Recognition of an AraC-type DNA-binding protein by an antibody Fv

The target, an AraC-type DNA-binding protein from Chitinophagaceae, possibly a single domain of it: MDRVFQFTIDNFRDPISLPQVAEIACMSVPAFCNYFKRSTKKTYIDFLNEIRIGCACNLLLETQQTVLDICYESGYNTMANFHKQFLKVKGRTPLQYRKAFE

The starting Fv: VH: EVQLVESGGGLVQPGRSLRLSCAASGFDFSKKIMHWARQVPGKGLEWVSGIGSKGGSAEYADSVKGRFAMSRDNAKNSLYLEMNSLRTEDTALYYCAKQSGGSRGFDFEVLDVWGQGTTVTVSS VL: DIQMTQSPSSLSASVGDRVTITCRASQSIFIFLSWYQQKPGKAPKLLINSAAFLSSGVPPWFSGSGSGTDFTLTISSLQPEDFATYYCQQTLGLSFTFGQGTKVEIK

Here is the predicted structure of the unmutated complex.
Amino acid sequence: MDRVFQFTIDNFRDPISLPQVAEIACMSVPAFCNYFKRSTKKTYIDFLNEIRIGCACNLLLETQQTVLDICYESGYNTMANFHKQFLKVKGRTPLQYRKAFE
Amino acid sequence: EVQLVESGGGLVQPGRSLRLSCAASGFDFSKKIMHWARQVPGKGLEWVSGIGSKGGSAEYADSVKGRFAMSRDNAKNSLYLEMNSLRTEDTALYYCAKQSGGSRGFDFEVLDVWGQGTTVTVSS
Amino acid sequence: DIQMTQSPSSLSASVGDRVTITCRASQSIFIFLSWYQQKPGKAPKLLINSAAFLSSGVPPWFSGSGSGTDFTLTISSLQPEDFATYYCQQTLGLSFTFGQGTKVEIK
């Protein structure tokens, strides 16, 4: 298993920087970004957002936590960015998603 | 241990109705999204429907929408599929499945536990 | 609906072989793809979630990779217990579309 993927699933709730991930891969930041894009056809930041949105979906469906609490627990710092990324990935707002499976 | 046991399959004529049941045990059924899937003999798996944990809303595959109705009774730990206006192409082994959802955060919307299935044959 | 296309539809292999199965989505599904194993007469069993993450208790000779539209399941050294049919499934949409399956048979 790629150590970058394992690091990401263990730490996605906390801030993660490109220098930090590049160091785990034993690469410079430019080399890591190129390697990751070639290997996965997406940026690391996009990959990280997809993981975080998956976590948010689980929390929305299985808990009664507020959307605000889920935003922070999923690793986002602002509701605006959380809503933007959730809408991009799932095609609906977090509240709409929760209500679709109530 | 988590268990799902389907029942209610049988032989029916086209145009008739049949009701499937799934008995759940070993987990908090009232907190889990549940699904039906089916498999035509010698063919692949097909998702049929899913229902929210409180039973307030359900989603259906296009092939069954308007004909099938999914419901649940959380007090009885039971899941149901009412199949109306049955067609020969509805002939399949029908599975009940539990959606995974973990506060641990990386098992995203997967069907982690399945029943053994119940067979529905729609034939003249 | 999002269409999922698996390749090949069947294959024959010997114990110890490296086996590769591919799955292609009709649109980007990001990482929201799972793999299932089904043995004859048994219900499907979850192998991999989110394209690359092994489910609990799955042997280490299984691996998954890919994102977007192109995904791969690899069995690095096929074991006798691995002869089965394998399915990919997308979970991005509200309908959980499966691939048509890949049957792995002993040679």

Binder residues carry the prefix H: or L: for the heavy or light chain and are numbered sequentially along each; target residues have no prefix. All structures and binding effects described here are computed predictions, not measurements.

The site is mostly helical. At one end, the light chain covers a hydrophobic patch formed by Phe5, Ile9, Phe47 and Ile51. In the middle, H:Phe108 and L:Phe32 meet over Gly54, whose lack of a side chain leaves room for their rings. At the other end, both chains touch Phe101. Salt bridges join H:Lys32 to Glu62 and H:Glu109 to Lys90. Each variant is compared with its parent, the best design up to that point.

The likely effect of H:Lys32His with L:Ile31Arg is a large loss of affinity. The parent's lysine pairs with Glu62, and its isoleucine rests against Phe47, Glu50 and Ile51. The variant cannot be placed reliably on the target, so its contacts are unknown. A mostly neutral histidine could forfeit the salt bridge, and arginine would bring charge to a largely nonpolar spot. Neither is kept.

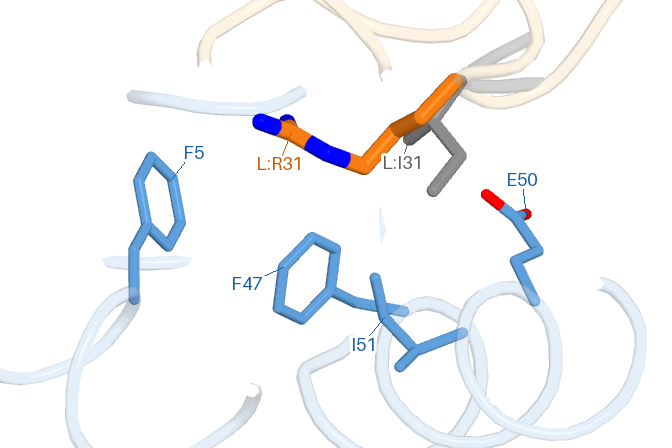
L:Ile31Arg, laid onto the parent's pose near Phe47, Glu50 and Ile51, with the old side chain gray, the new one orange and target residues blue. In every panel, a dashed line is a polar contact in that particular model; the text counts only contacts that most of the models share.

Introduced together, H:Gly105Gln and L:Leu94Tyr give a lower predicted affinity. The tyrosine keeps the leucine's contact with Phe101, extends to Tyr97 and Ala100, and hydrogen-bonds to Arg92. The glutamine finds no lasting partner where glycine grazed Arg13, and H:Gly101 loses its backbone hydrogen bond to Glu62. Replacing a flexible glycine may disturb CDR-H3, though the tyrosine could also be responsible. The parent stays.

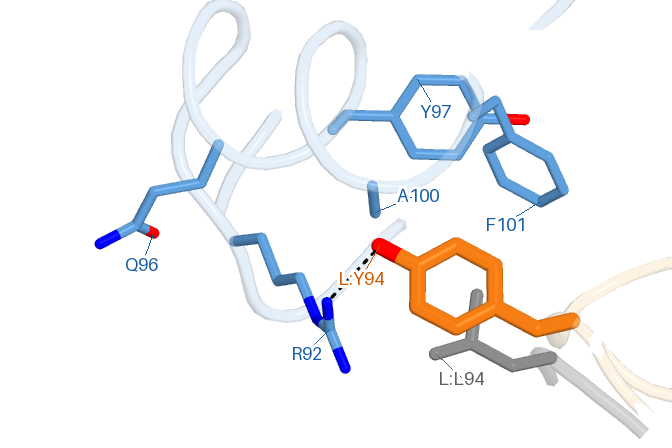
L:Leu94Tyr with Arg92, Tyr97, Ala100 and Phe101.

With H:Asp107Phe and L:Phe53Tyr in place, the modelled binding is weaker than the parent's. L:Phe53 lies across Phe5, Ile9 and Ile51, whereas tyrosine holds only Ile9, perhaps because its hydroxyl suits the oily patch poorly. The new heavy-chain ring makes no stable contact, and the bond from H:Gly101 to Glu62 again disappears. Both mutations are dropped.

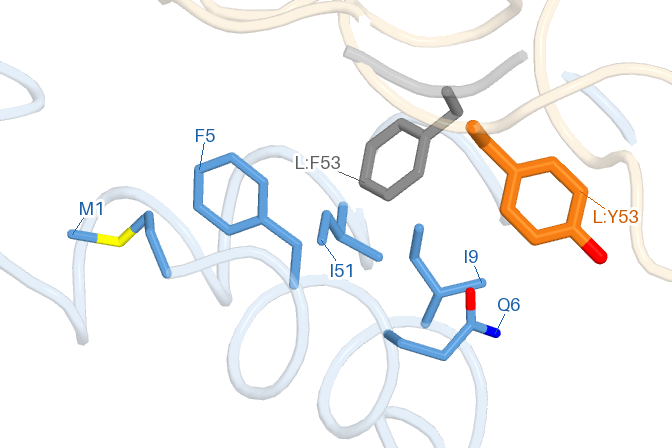
L:Phe53Tyr with Phe5, Ile9 and Ile51.

For L:Ala52Val, the prediction is a gain in affinity. Alanine in this CDR-L2 position falls short of the target, but valine reaches the rings of Phe5 and Phe47. Its additional methyl groups presumably fill a gap and bury hydrophobic surface. The mutation is made alone, so the gain is its own, and this variant becomes the parent.

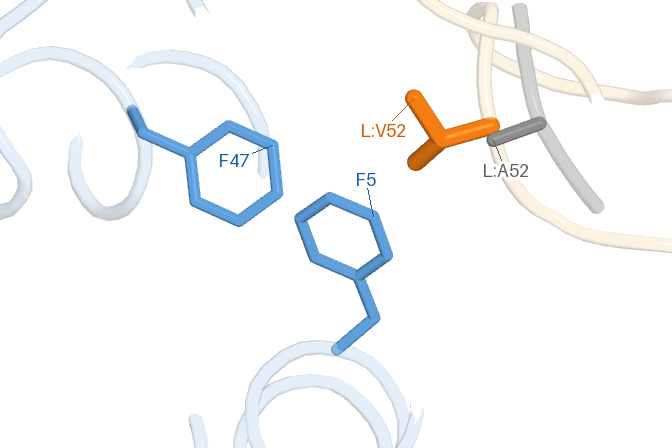
L:Ala52Val with Phe5 and Phe47.

In this background, H:Ser103Asp and L:Leu94Ala give an affinity that is computed to be compromised. Alanine is too short to keep the leucine's hold on Phe101, and neighbouring L:Leu92 lets go of Val89. Aspartate loses the serine's faint contact with Glu62, a like charge. H:Phe106 gains Ile51, apparently too little compensation, and the pair is discarded.

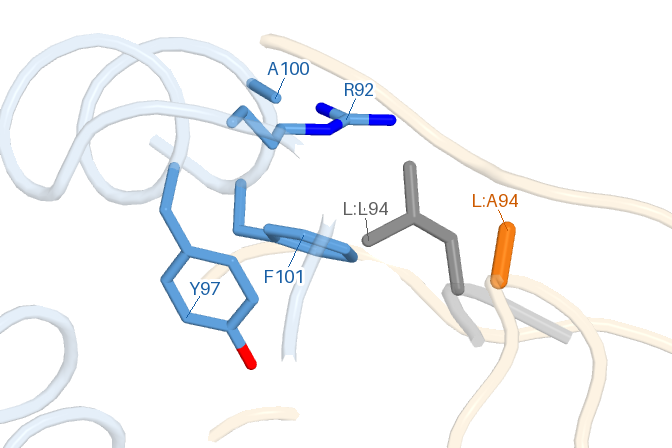
L:Leu94Ala with Tyr97, Ala100 and Phe101.

With H:Ser100Ala and L:Leu94Glu, the target is predicted to be engaged far less well. Glutamate exchanges packing on Phe101 for a salt bridge with Arg92, while L:Phe32 leaves Gly54 and L:Leu92 leaves Val89. The heavy-chain position is marginal before and after. An ion pair, which must compete with water, seems a poor substitute for nonpolar packing here. The parent is unchanged.

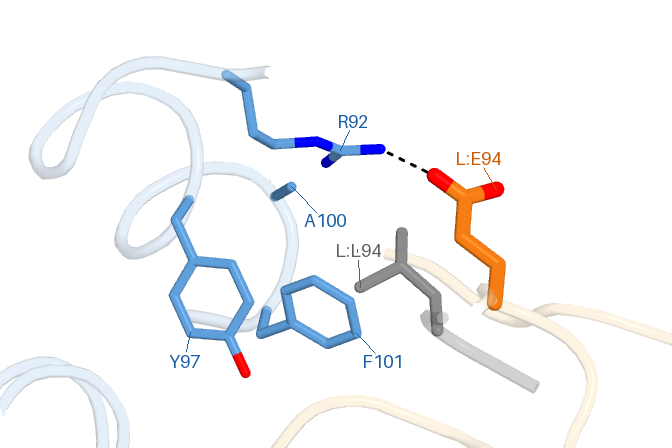
L:Leu94Glu with Arg92 and Phe101.

H:Ser53Gly with L:Phe30Trp probably costs affinity. Tryptophan retains the phenylalanine's contacts with Glu50 and Val89, adds Lys88, and hydrogen-bonds to the Val89 backbone. Glycine, like serine, only brushes Phe101. Apart from H:Phe108 slipping off Ile51, the contacts offer little explanation. Neither mutation is retained.

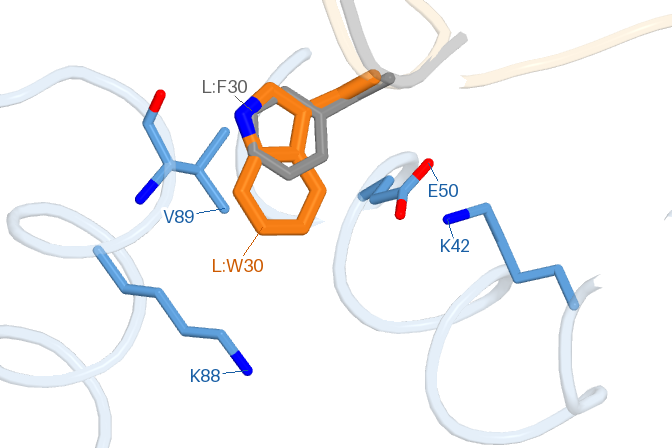
L:Phe30Trp with Glu50, Lys88 and Val89.

Placed in the binder, H:Phe108Tyr and L:Phe32Ile reduce the predicted affinity sharply. In the parent, the heavy-chain ring covers Ile51, Gly54 and Cys55, and the light-chain ring Gly54 and Val89. No dependable model of the new complex emerges. Altering both central rings at once may remove the close fit to the helix, and the variant is set aside.

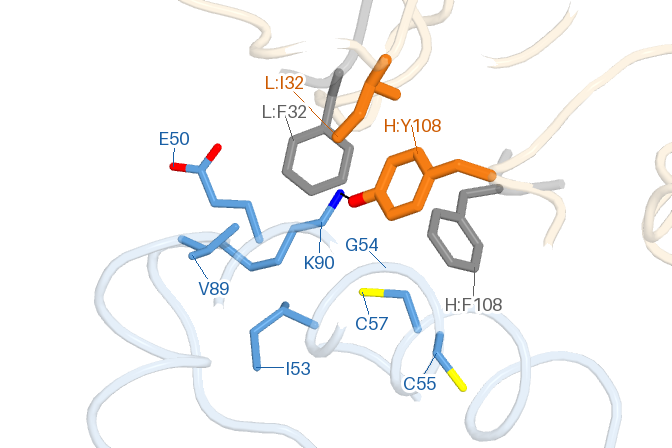
H:Phe108Tyr and L:Phe32Ile with Gly54, Cys55 and Val89.

Carrying H:Ser57Lys and H:Phe106His, the Fv is expected to engage the target better than its parent does. Serine hydrogen-bonds to the Ala100 backbone; lysine instead packs against Ala100 and Phe101, as its long hydrocarbon stem allows. Histidine keeps Ile9 but gives up Phe12, which H:Phe108 takes over while gaining Asn58 and releasing Ile51. Either the new packing or this rearrangement could underlie the gain. Both mutations pass into the new parent.

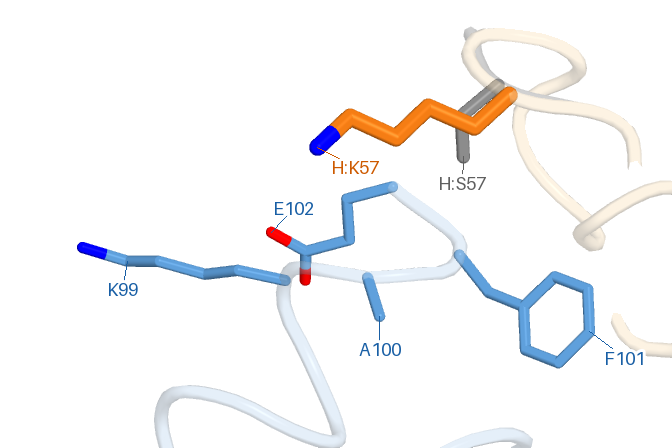
H:Ser57Lys with Ala100, Phe101 and Glu102.

H:Ile33Val with H:Gly56Lys probably makes no real difference to affinity. The smaller valine contacts Phe101 in place of Leu61. The lysine packs against Glu102, which glycine hardly reached, and bonds to it backbone to backbone, but H:Lys57 loses Phe101. These exchanges appear to cancel, and the parent stands.

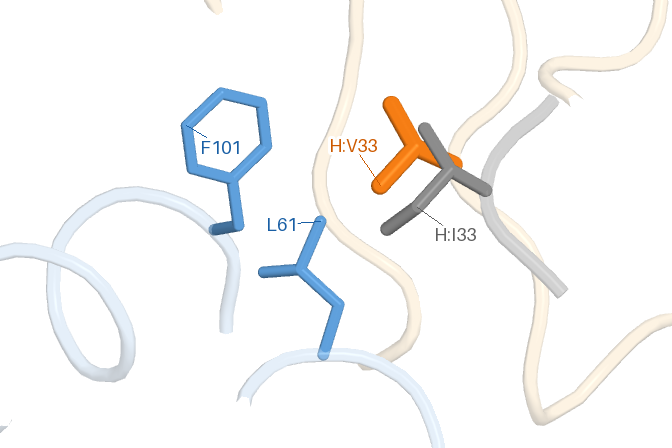
H:Ile33Val with Leu61 and Phe101.

Introduced alone, H:Ser103Arg leaves the predicted affinity conserved. The backbone hydrogen bond to Arg13 persists, and the long side chain adds packing on Leu59 and Gln65, a hydrogen bond to Gln65 and a salt bridge with Glu73. Desolvating and immobilising an arginine at the rim may cost as much as these contacts return. Serine stays.

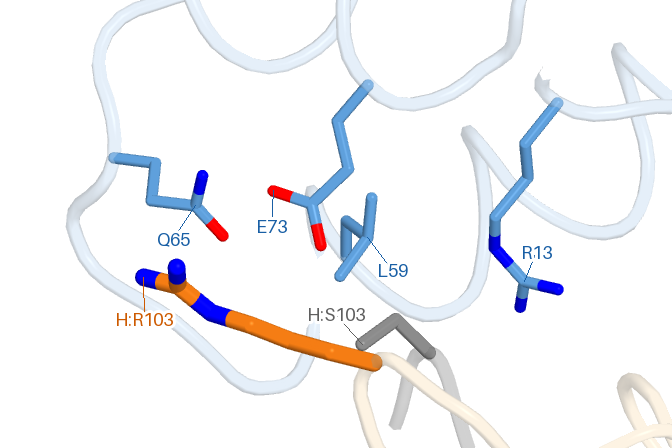
H:Ser103Arg with Arg13, Leu59, Gln65 and Glu73.

With H:His106Tyr and L:Phe30Lys in place, the computed engagement is poorer than the parent's. Tyrosine packs on Ile9 as histidine does, and lysine lies against Glu50 and Val89 as phenylalanine does. The unchanged contacts do not explain the loss, and the variant is not adopted.

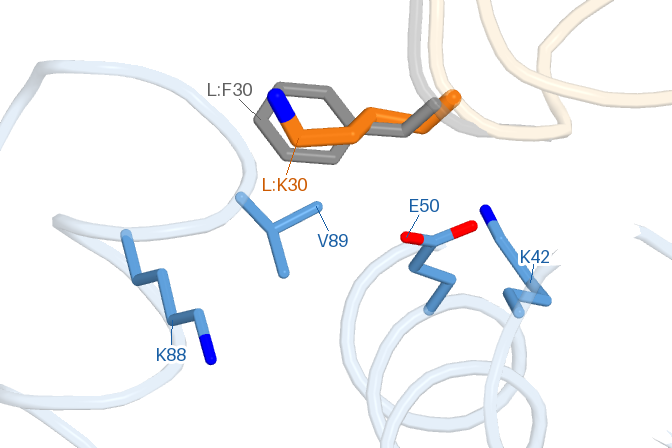
L:Phe30Lys with Glu50 and Val89.

The forecast for H:Glu109Leu with L:Phe30Lys is a gain in affinity. Leucine surrenders the glutamate's salt bridge with Lys90 and hydrogen bond to Tyr97, keeps the backbone bond to Asn58, and packs on Cys57. H:Asp107 gains a backbone bond to Asn58, and H:Lys57 bonds to the Lys99 backbone. L:Lys30 touches only Glu50. Since that lysine also appears in the preceding, weaker variant, the leucine is the likelier cause, perhaps by sparing the cost of burying a carboxylate. Both mutations are carried forward.

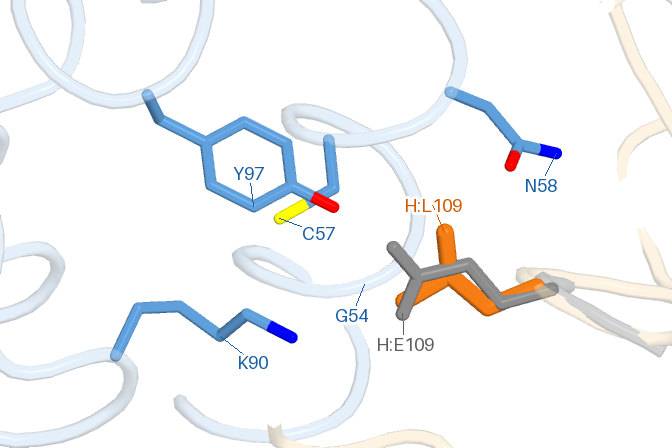
H:Glu109Leu with Cys57, Asn58, Lys90 and Tyr97.

Added to this parent, H:Gly101Ser and L:Leu92Asp give a diminished affinity in the model. Aspartate keeps the leucine's backbone bond to Lys90 and adds a salt bridge to it, and serine makes a backbone bond to Asn58, which glycine only skimmed. However, H:Lys32 loses its salt bridge with Glu62, H:Asp107 its bond to Asn58, and L:Phe32 its packing on Lys90. The new interactions seem to displace established ones, and the pair is rejected.

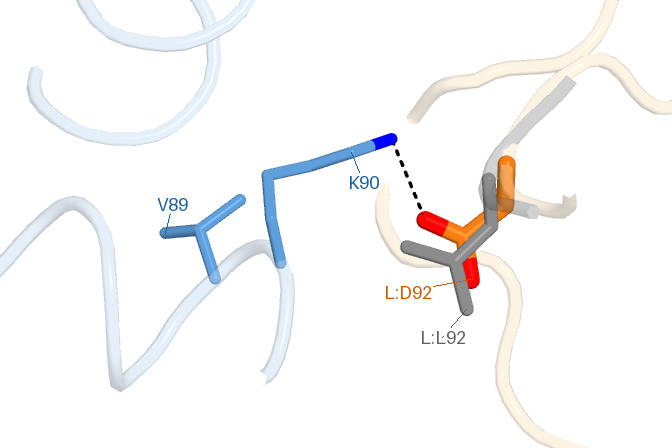
L:Leu92Asp with Val89 and Lys90.

With L:Ile31Leu and L:Leu94Glu, predicted binding falls far below the parent's. Leucine at L:31 keeps Glu50 but trades Lys42 and Ile51 for Phe47. Glutamate again pairs with Arg92, abandoning Tyr97, Ala100 and Phe101, and H:Lys54 and H:Lys57 lose nearby contacts. A second large loss involving this glutamate points to it as a cause, although L:Leu31 may contribute. Neither is kept.

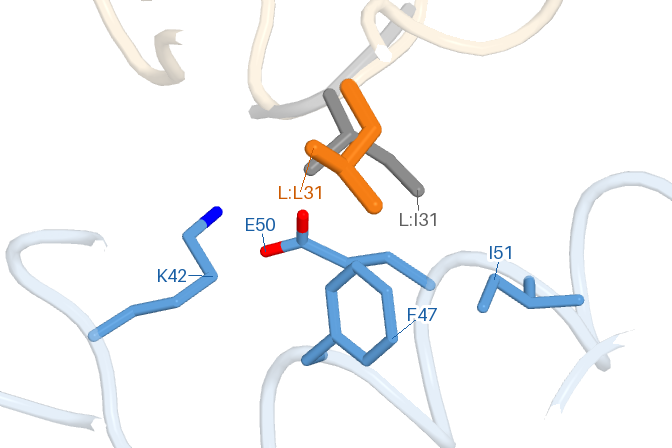
L:Ile31Leu with Lys42, Phe47, Glu50 and Ile51.

L:Phe32Tyr is likely to leave affinity much as it is. The ring remains on Gly54, Val89 and Lys90, and tyrosine adds hydrogen bonds to the backbone of Glu50 and Gly54, while H:Lys54 loses its bond to Gln64. The hydroxyl may simply replace bonds otherwise made to water. Phenylalanine is retained.

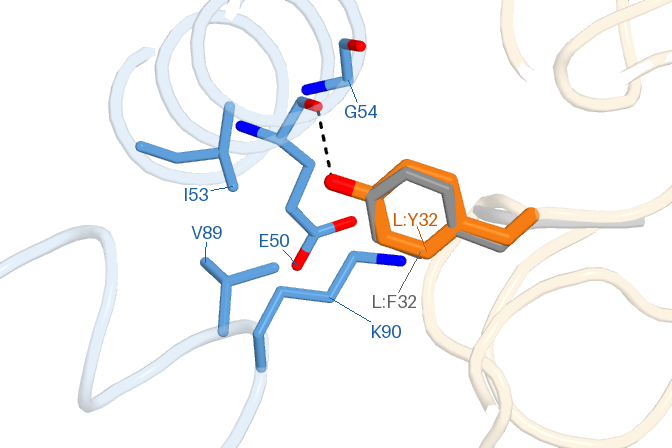
L:Phe32Tyr with Glu50, Gly54, Val89 and Lys90.

Introduced as a pair, H:Lys54Ser and H:Ser100Gly preserve the computed affinity. Shortening the lysine removes its hydrogen bond to Gln64, while H:Lys57 gains a backbone bond with Phe101. Glycine bonds through its backbone to Asn58, which serine scarcely contacted, as H:Asp107 ceases to do so. Neither original side chain appears essential, but the parent remains.

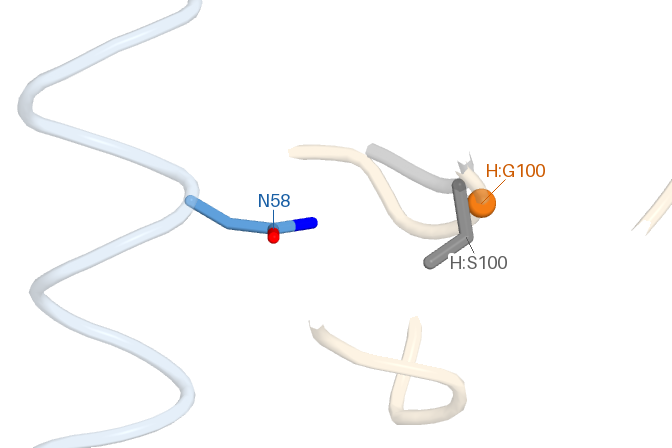
H:Ser100Gly with Asn58.

With H:Ile51Leu and H:Phe108Tyr in place, the target is expected to be held less well. Tyrosine keeps the ring's contacts with Phe12, Gly54, Cys55 and Asn58 and adds a hydrogen bond to Arg13. Leucine loses the isoleucine's slight contact with Phe101, and H:Lys57 detaches from Lys99, Ala100 and Phe101. A shift in CDR-H2 may therefore be responsible, though the tyrosine has now featured in two weaker variants. Both are dropped.

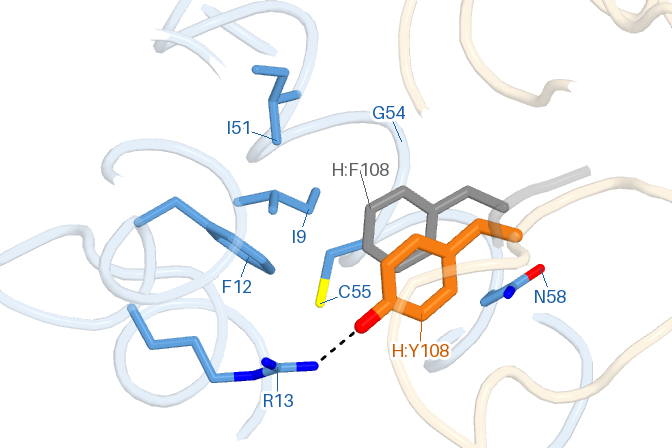
H:Phe108Tyr with Phe12, Arg13, Gly54, Cys55 and Asn58.

The best design overall carries L:Ala52Val, H:Ser57Lys, H:Phe106His, H:Glu109Leu and L:Phe30Lys. It is modelled with a confident interface and predicted to bind far better than the starting Fv.

Its sequence: VH: EVQLVESGGGLVQPGRSLRLSCAASGFDFSKKIMHWARQVPGKGLEWVSGIGSKGGKAEYADSVKGRFAMSRDNAKNSLYLEMNSLRTEDTALYYCAKQSGGSRGHDFLVLDVWGQGTTVTVSS VL: DIQMTQSPSSLSASVGDRVTITCRASQSIKIFLSWYQQKPGKAPKLLINSAVFLSSGVPPWFSGSGSGTDFTLTISSLQPEDFATYYCQQTLGLSFTFGQGTKVEIK

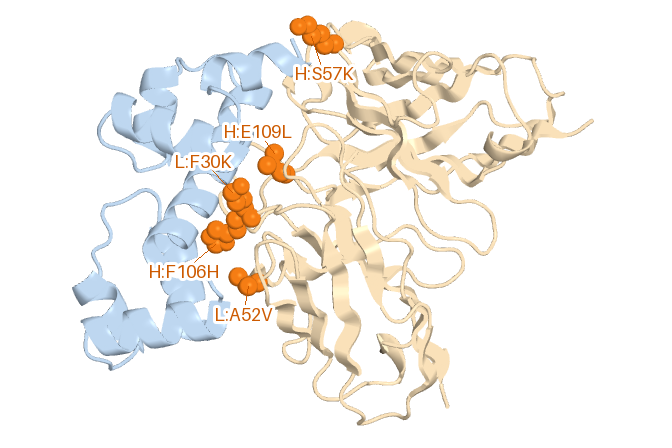
The final complex, with the target pale blue, the binder pale orange and side chains that differ from the start as orange spheres.

The predictions favor well-fitted nonpolar side chains along this site. The patch around Phe5, Ile9, Phe47 and Ile51 is best served by valine at L:52, the only gain traced to a single mutation, flanked by L:Ile31 and L:Phe53. The helix around Gly54 suits flat rings: phenylalanine at H:108, and phenylalanine or tyrosine at L:32. Leucine is favored at H:109, against Cys57, and at L:94, against Tyr97, Ala100 and Phe101, with the stem of H:Lys57 also covering that end. The best design keeps the salt bridge from H:Lys32 to Glu62 and backbone bonds to Asn58 and Lys90. Most of these preferences rest on paired mutations and are correspondingly tentative.

The predictions argue against shortening or charging L:94, and suggest caution in replacing L:Ile31 or the CDR-H3 glycines H:Gly101 and H:Gly105. They also give no reward for polar contacts as such: no variant that adds a salt bridge improves on its parent, whereas one that gives up an ion pair for hydrophobic packing does.